# Mutating a helical minibinder against amidophosphoribosyltransferase

The starting design was a 63-residue minibinder that laid its second and third helices across a patch of loops, strands and a helix end on amidophosphoribosyltransferase from Pseudomonadota. Every structure and binding effect described here was predicted by computation, and none was measured.

Target sequence: MKTNIKPLYGSWKEGFALDKHTEWSKPLGENSAGHMQFDTKRTEAGEALYQLKYKQDWSQLYPLARCLADNIKIRFPDVHFVLPMPASTRRTRQPVTEIVQMVSKITGLPHFDHLLLKESGGTPLKNLTGRQEKLDAIGERFSVFDQIQNDGCWKVVVIDDIYHTGASLESACQVLRGYSKVNKIYVATLTRR

Starting binder sequence: GLREILRELRRELRELRGLPPQEQVERMREIYPRYLERVPPEDEDVIDEVRFRFAEDVILRRR

On binder helix 2, Pro21, Gln22 and Val25 gathered around the target's Trp154, while Glu26 hydrogen-bonded to its His80. On helix 3, Asp45 and Asp48 formed salt bridges with target Lys105, and Ile59 sat among the target's Phe81, Pro110, Phe112, Ile148 and Trp154. Throughout, residues numbered up to 63 are the binder's, and those with higher numbers are the target's.

Each design was made from, and compared with, the best one so far, called the incumbent.

## 1. Phenylalanine 52 to arginine

Mutating phenylalanine 52 to arginine, in helix 3, was predicted to be deleterious. The aromatic ring had rested against target Ser104. With a flexible, charged side chain in its place, the binder could not be positioned reliably, so there were no trustworthy new contacts to explain the result. The starting design remained the incumbent.

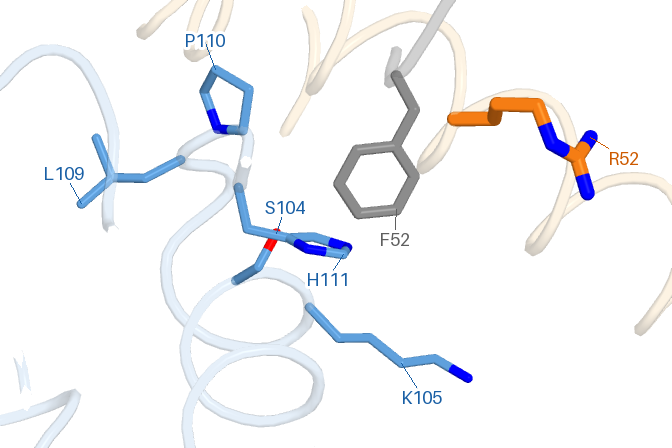
Phenylalanine 52 (gray) to arginine (orange), with the variant laid onto the earlier pose and target Ser104, Lys105, Leu109, Pro110 and His111 in blue. The close-ups each come from a single predicted structure, whose polar contacts are dashed; some don't hold up in repeat predictions, and the text doesn't count them.

## 2. Glutamine 22 to leucine

Changing glutamine 22 to leucine, in helix 2, ranked worse and was dropped. Glutamine had touched target His80, Gly152 and Trp154 and hydrogen-bonded to the Gly152 backbone. A leucine side chain cannot make that bond, but the modelled complex was too uncertain to establish this as the cause.

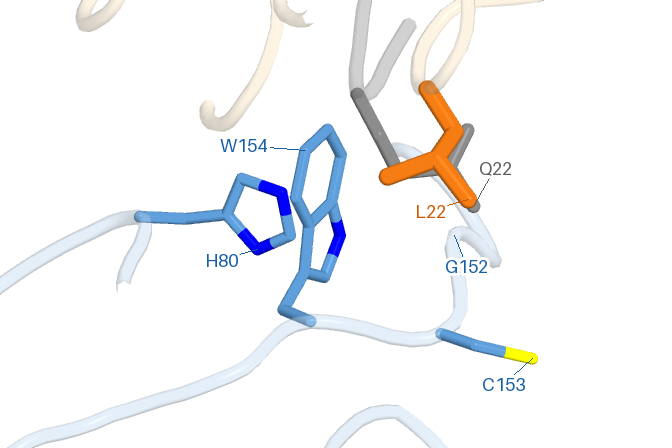
Glutamine 22 to leucine, beside target His80, Gly152, Cys153 and Trp154.

## 3. Phenylalanine 52 to lysine

The mutation of phenylalanine 52 to lysine was computed to be unfavorable, and the incumbent stood. As with arginine, replacing the ring that lay against target Ser104 left no dependable binding geometry. The starting design thus accepted neither positively charged side chain here.

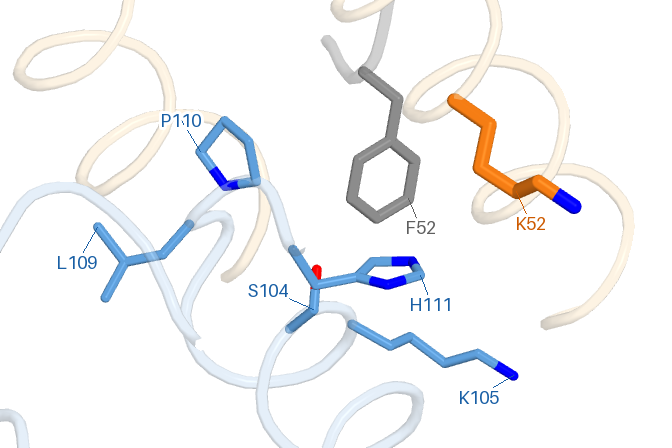
Phenylalanine 52 to lysine, near target Ser104, Lys105, Pro110 and His111.

## 4. Arginine 51 to leucine

Converting arginine 51 to leucine, in helix 3, was expected to hurt, so arginine stayed. It had lain over target Gly108, whereas the leucine design had no well-defined placement. Glycine offers only backbone, which may suit a long hydrogen-bond donor better than a branched hydrocarbon.

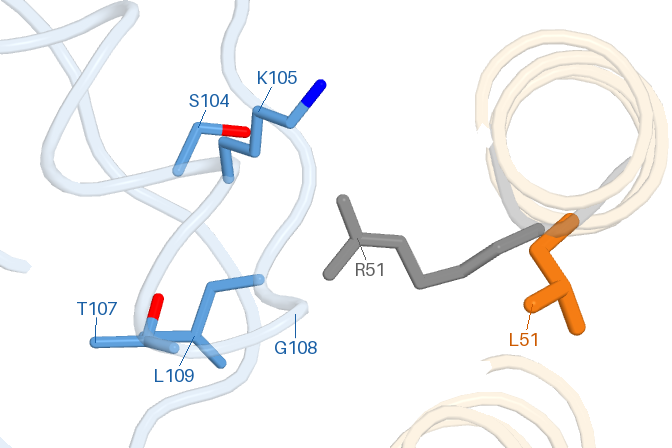
Arginine 51 to leucine, with target Ser104, Thr107, Gly108 and Leu109.

## 5. Arginine 29 to glutamine and aspartate 48 to histidine

Together, arginine 29 to glutamine in helix 2 and aspartate 48 to histidine in helix 3 were predicted to be beneficial. Gln29 kept the contact with target Leu109 but gave up arginine's hydrogen bonds to the Pro77 and Val79 backbone. His48 still leaned on target Lys105, without aspartate's salt bridge. Elsewhere, binder Arg51 gained a hydrogen bond to the Leu109 backbone.

Releasing some polar contacts may have let the binder settle differently, although neither mutation could be credited alone. Both were carried forward in the new incumbent.

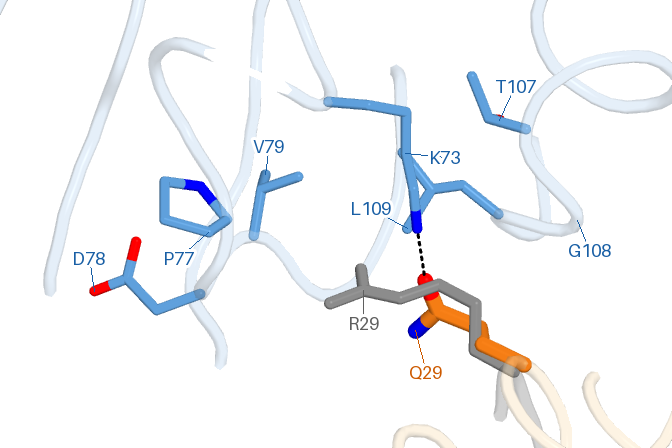
Arginine 29 to glutamine, among target residues including Pro77, Val79 and Leu109.

## 6. Glutamine 22 to valine

This design changed glutamine 22 to valine and ranked worse than the incumbent. Valine preserved the contacts with target His80, Gly152 and Trp154, but could not hydrogen-bond to the Gly152 backbone. Binder Arg51 also lost a bond that it made to target Ser104 in the incumbent. Either loss may have mattered in this background, and glutamine was retained.

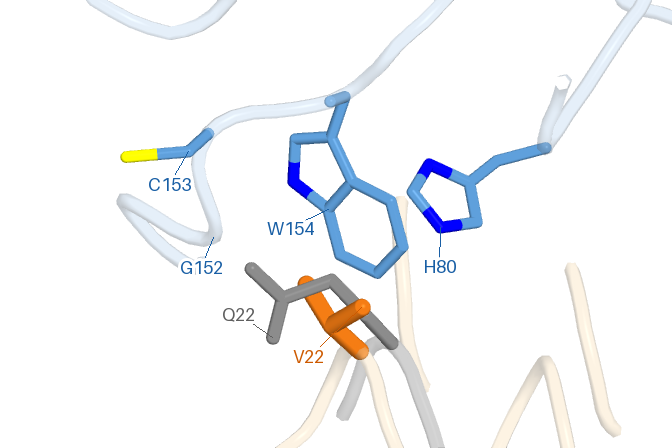
Glutamine 22 to valine, beside target His80, Gly152, Cys153 and Trp154.

## 7. Phenylalanine 52 to tyrosine and arginine 62 to leucine

Pairing phenylalanine 52 to tyrosine with arginine 62 to leucine, in the binder's terminal loop, was predicted to be damaging. Phe52 now rested on target His111, and tyrosine added Pro110. Leu62 settled against target Gln149, which arginine had only grazed.

However, binder His48 left target Lys105, and Arg51 lost its hydrogen bonds to Ser104 and the Leu109 backbone. These losses plausibly outweighed the added packing, though the responsible mutation was not isolated. Neither was kept.

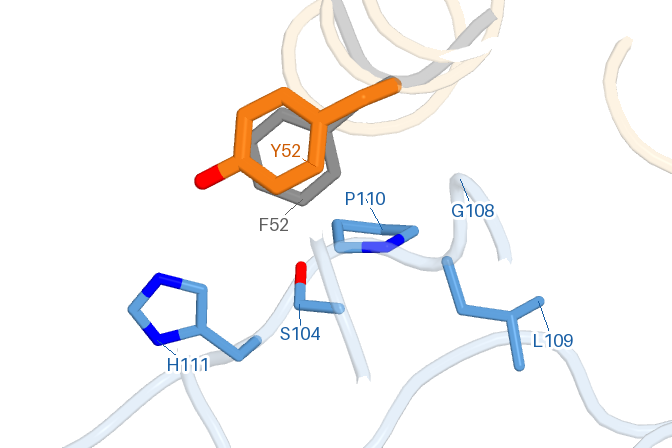
Phenylalanine 52 to tyrosine, with the old binder laid onto the new pose near target Ser104, Pro110 and His111.

## 8. Proline 21 to asparagine and isoleucine 59 to leucine

The combination of proline 21 to asparagine and isoleucine 59 to leucine ranked far worse and was discarded. In the incumbent, Pro21 on helix 2 met target Asn150 and Trp154, while Ile59 on helix 3 nestled among Phe81, Phe112, Ile148 and Trp154. No credible arrangement emerged for the double mutant. Disturbing both neighbors of Trp154 may have been costly, but their effects could not be separated.

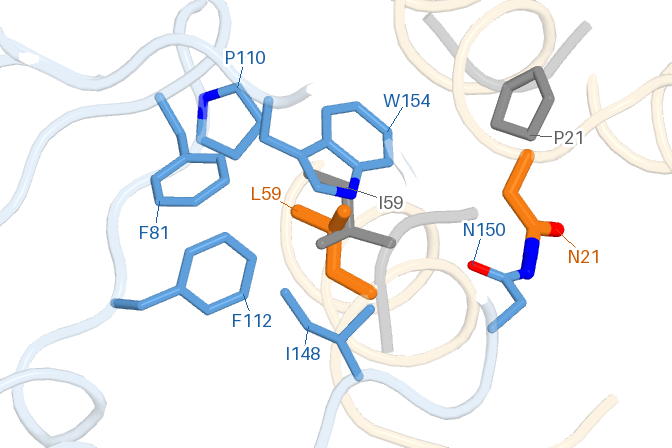
Isoleucine 59 to leucine and proline 21 to asparagine, with target Phe81, Phe112, Asn150 and Trp154.

## 9. Isoleucine 59 to methionine

Mutating isoleucine 59 to methionine was computed to be favorable. Methionine touched the same hydrophobic target residues, Phe81, Phe112, Ile148 and Trp154, and its backbone hydrogen-bonded to that of Asn150 as well as Gln149. Its flexible, unbranched side chain may have fitted the pocket while letting the backbones align better.

Farther away, binder Gln22 gained packing and a backbone partner for hydrogen bonding in target Cys153, and Glu26 formed a salt bridge with Lys155. Pro21 parted from Trp154, and Asp45 and His48 from Lys105. This design became the incumbent.

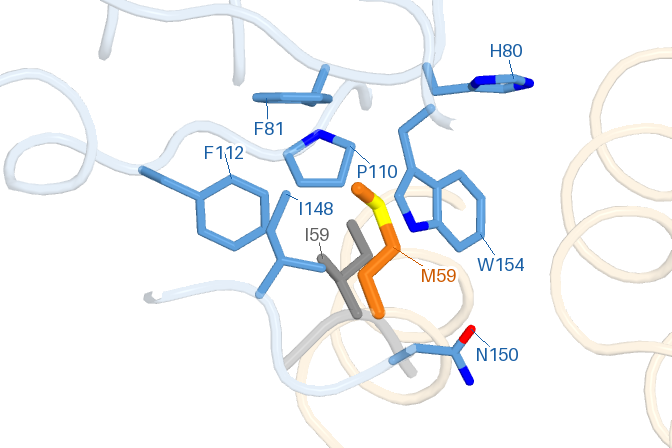
Isoleucine 59 to methionine, among target Phe81, Phe112, Ile148, Asn150 and Trp154.

## 10. Glutamate 26 to glycine

Changing glutamate 26 to glycine, in helix 2, was predicted to be strongly deleterious. Glutamate had lain against target His80, hydrogen-bonded to it and paired with Lys155. Without it, the binder's position became uncertain. Glycine has no side chain for these interactions and also tends to destabilize helices, so both effects may have contributed. Glutamate was kept.

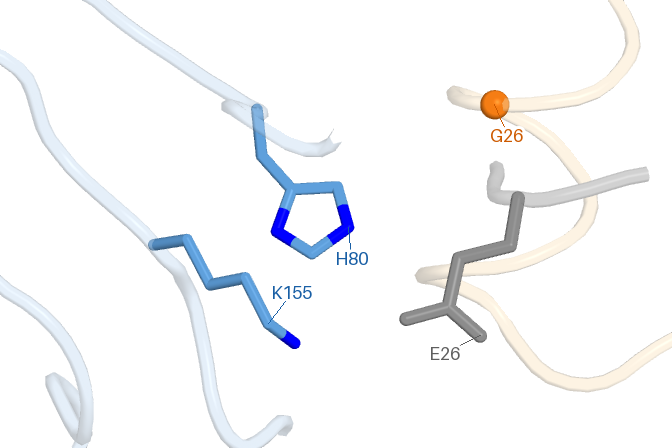
Glutamate 26 to glycine, opposite target His80 and Lys155.

## 11. Phenylalanine 52 to arginine

The mutation of phenylalanine 52 to arginine was predicted to be advantageous and gave a new incumbent. By this stage, Phe52 contacted target Gly108, Pro110 and His111 and shared a backbone hydrogen bond with Gly108. Arginine kept that bond and stretched along Ser104, Gly108, Leu109 and Pro110, leaving His111.

The same mutation had ranked worse in design 1. The intervening changes at positions 29, 48 and 59 had apparently seated helix 3 so that a long side chain could follow the target loop. A mutation's value thus depended on the sequence around it.

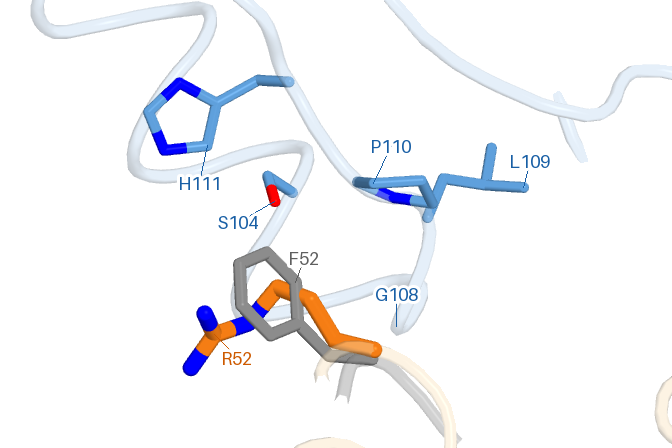
Phenylalanine 52 to arginine, alongside target Ser104, Gly108, Leu109, Pro110 and His111.

## 12. Glutamine 22 to valine

Converting glutamine 22 to valine was predicted to be neutral, leaving the incumbent in place. Valine lost the hydrogen bond to the target's Cys153 backbone, but stayed against Cys153 and Trp154 and added Gly152. Binder Pro21 also returned to Trp154. The extra packing may have offset the missing bond, a compensation absent from design 6.

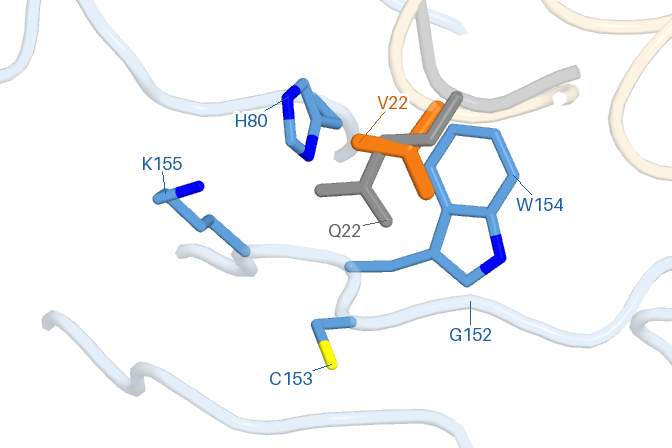
Glutamine 22 to valine, near target Gly152, Cys153 and Trp154.

## 13. Glutamate 26 to aspartate

A design changing glutamate 26 to aspartate ranked about level with the incumbent and was not adopted. The shorter acid still hydrogen-bonded to target His80, but lost its packing there and the Lys155 salt bridge. Binder Gln22 gained a hydrogen bond to His80, and the Arg61 backbone gained one to Asn150. Set beside the glycine result, this suggested that bonding to His80 mattered more than reaching Lys155.

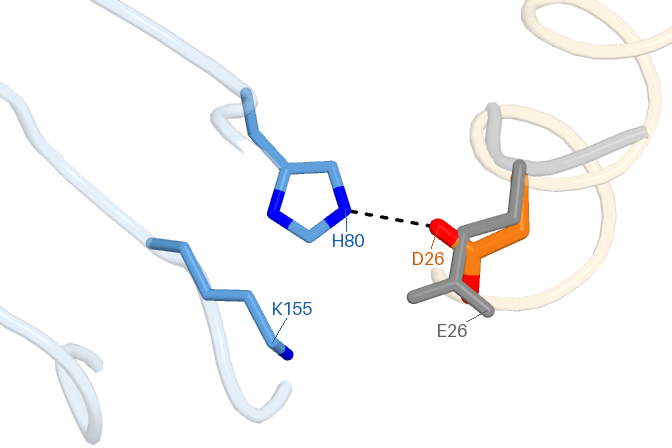
Glutamate 26 to aspartate, opposite target His80 and Lys155.

## 14. Proline 33 to arginine

Mutating proline 33 to arginine, in helix 2, was expected to hurt substantially. Proline had made no lasting target contact, whereas arginine hydrogen-bonded to the target's Pro77 backbone. Yet binder Glu26 lost its packing against His80, and Met59 its contact with Ile148. Proline may have shaped the helix in a way that supported those contacts, or the new bond may have pulled the binder askew. The incumbent stood.

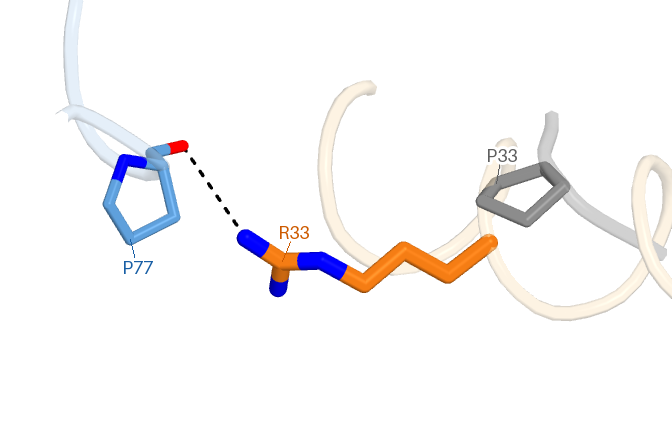
Proline 33 to arginine, near target Pro77.

## 15. Arginine 51 to tyrosine

Changing arginine 51 to tyrosine was computed to be unfavorable, and the design was set aside. Tyrosine still covered target Gly108 but lacked arginine's hydrogen bond to the Thr107 backbone. Binder His48 lost its bond to the Ile106 backbone and its contact with Thr107, and Glu26 lost its salt bridge.

Helix 2 gained contacts, from Pro21 to Trp154, Val25 to His80 and Gln29 to Lys73. These apparently did not repay the hydrogen bonds lost at the end of the target helix.

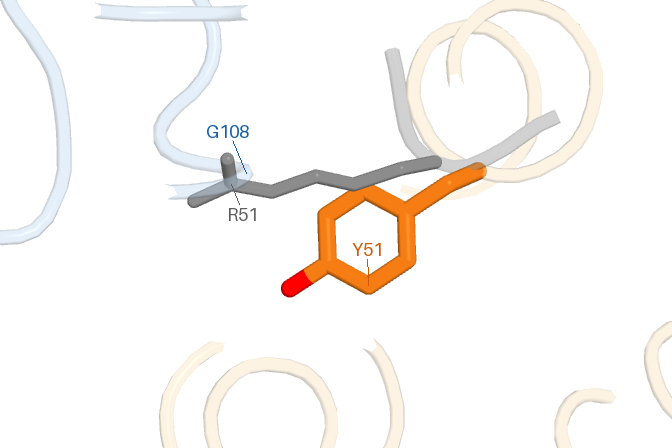
Arginine 51 to tyrosine at target Gly108, with the old binder laid onto the new pose.

## 16. Alanine 55 to valine

The mutation of alanine 55 to valine, in helix 3, was predicted to be tolerated but no better, so alanine stayed. Both side chains rested on target Pro110, and the added bulk found no new partner. Binder Gln29 gained a hydrogen bond to the target's Val79 backbone while Glu26 lost its salt bridge, changes that may have balanced out.

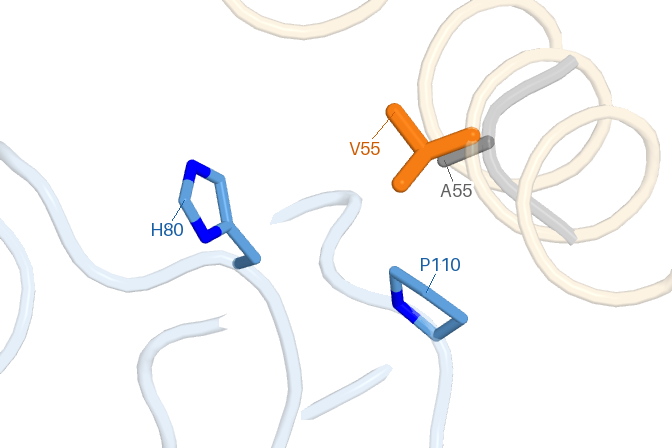
Alanine 55 to valine, with target His80 and Pro110.

## 17. Methionine 59 to tyrosine

Mutating methionine 59 to tyrosine was predicted to be severely damaging and was not carried forward. Tyrosine retained target Phe81, Phe112 and Trp154, added Pro110 and hydrogen-bonded to the His80 backbone. However, it lost Ile148 and the backbone bond to Asn150, while binder Glu26 lost its hold on both His80 and Lys155. The rigid ring was probably too bulky to fit without displacing the binder.

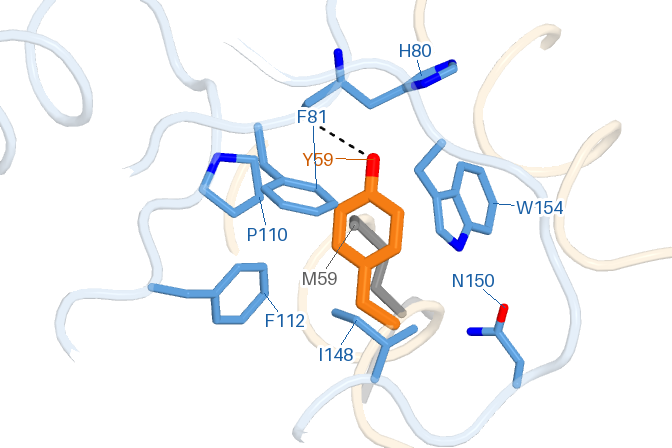
Methionine 59 to tyrosine, among target His80, Phe81, Phe112, Ile148 and Trp154.

## What the predictions favor for this target

Design 11 was the best overall and ranked far better than the start. It carried arginine 29 to glutamine, aspartate 48 to histidine, phenylalanine 52 to arginine and isoleucine 59 to methionine, and its interface was predicted with confidence.

Final binder sequence: GLREILRELRRELRELRGLPPQEQVERMQEIYPRYLERVPPEDEDVIHEVRRRFAEDVMLRRR

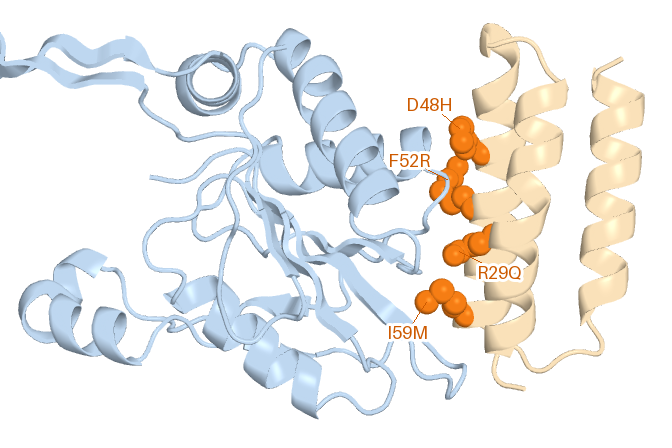
The final complex, with the target pale blue, the binder pale orange and side chains that differ from the start as orange spheres.

The predictions favored a flexible hydrophobic side chain, methionine, at binder position 59, seated among target Phe81, Phe112, Ile148 and Trp154 with its backbone bonded to Gln149 and Asn150. Binder Leu60 and Val25 added nonpolar contact at Phe112 and Trp154, respectively. Position 26 called for an acid able to hydrogen-bond to target His80, while its salt bridge appeared dispensable. Glutamine was the safest choice at position 22, where valine matched it only in the final background.

Along helix 3, the favored design used His48 and Arg51 to hydrogen-bond to the target backbone at Ile106 and Thr107, although histidine was introduced only together with Gln29. Arginine at 52 was expected to help only once the other retained mutations were present, and either alanine or valine served at 55.

The predictions argued against glycine at 26, tyrosine at 59, leucine or tyrosine at 51, arginine in place of Pro33, and the pairing of Asn21 with Leu59. They also warned against judging a mutation by its own contacts, since several designs gained an interaction locally, lost others across the interface and ranked worse.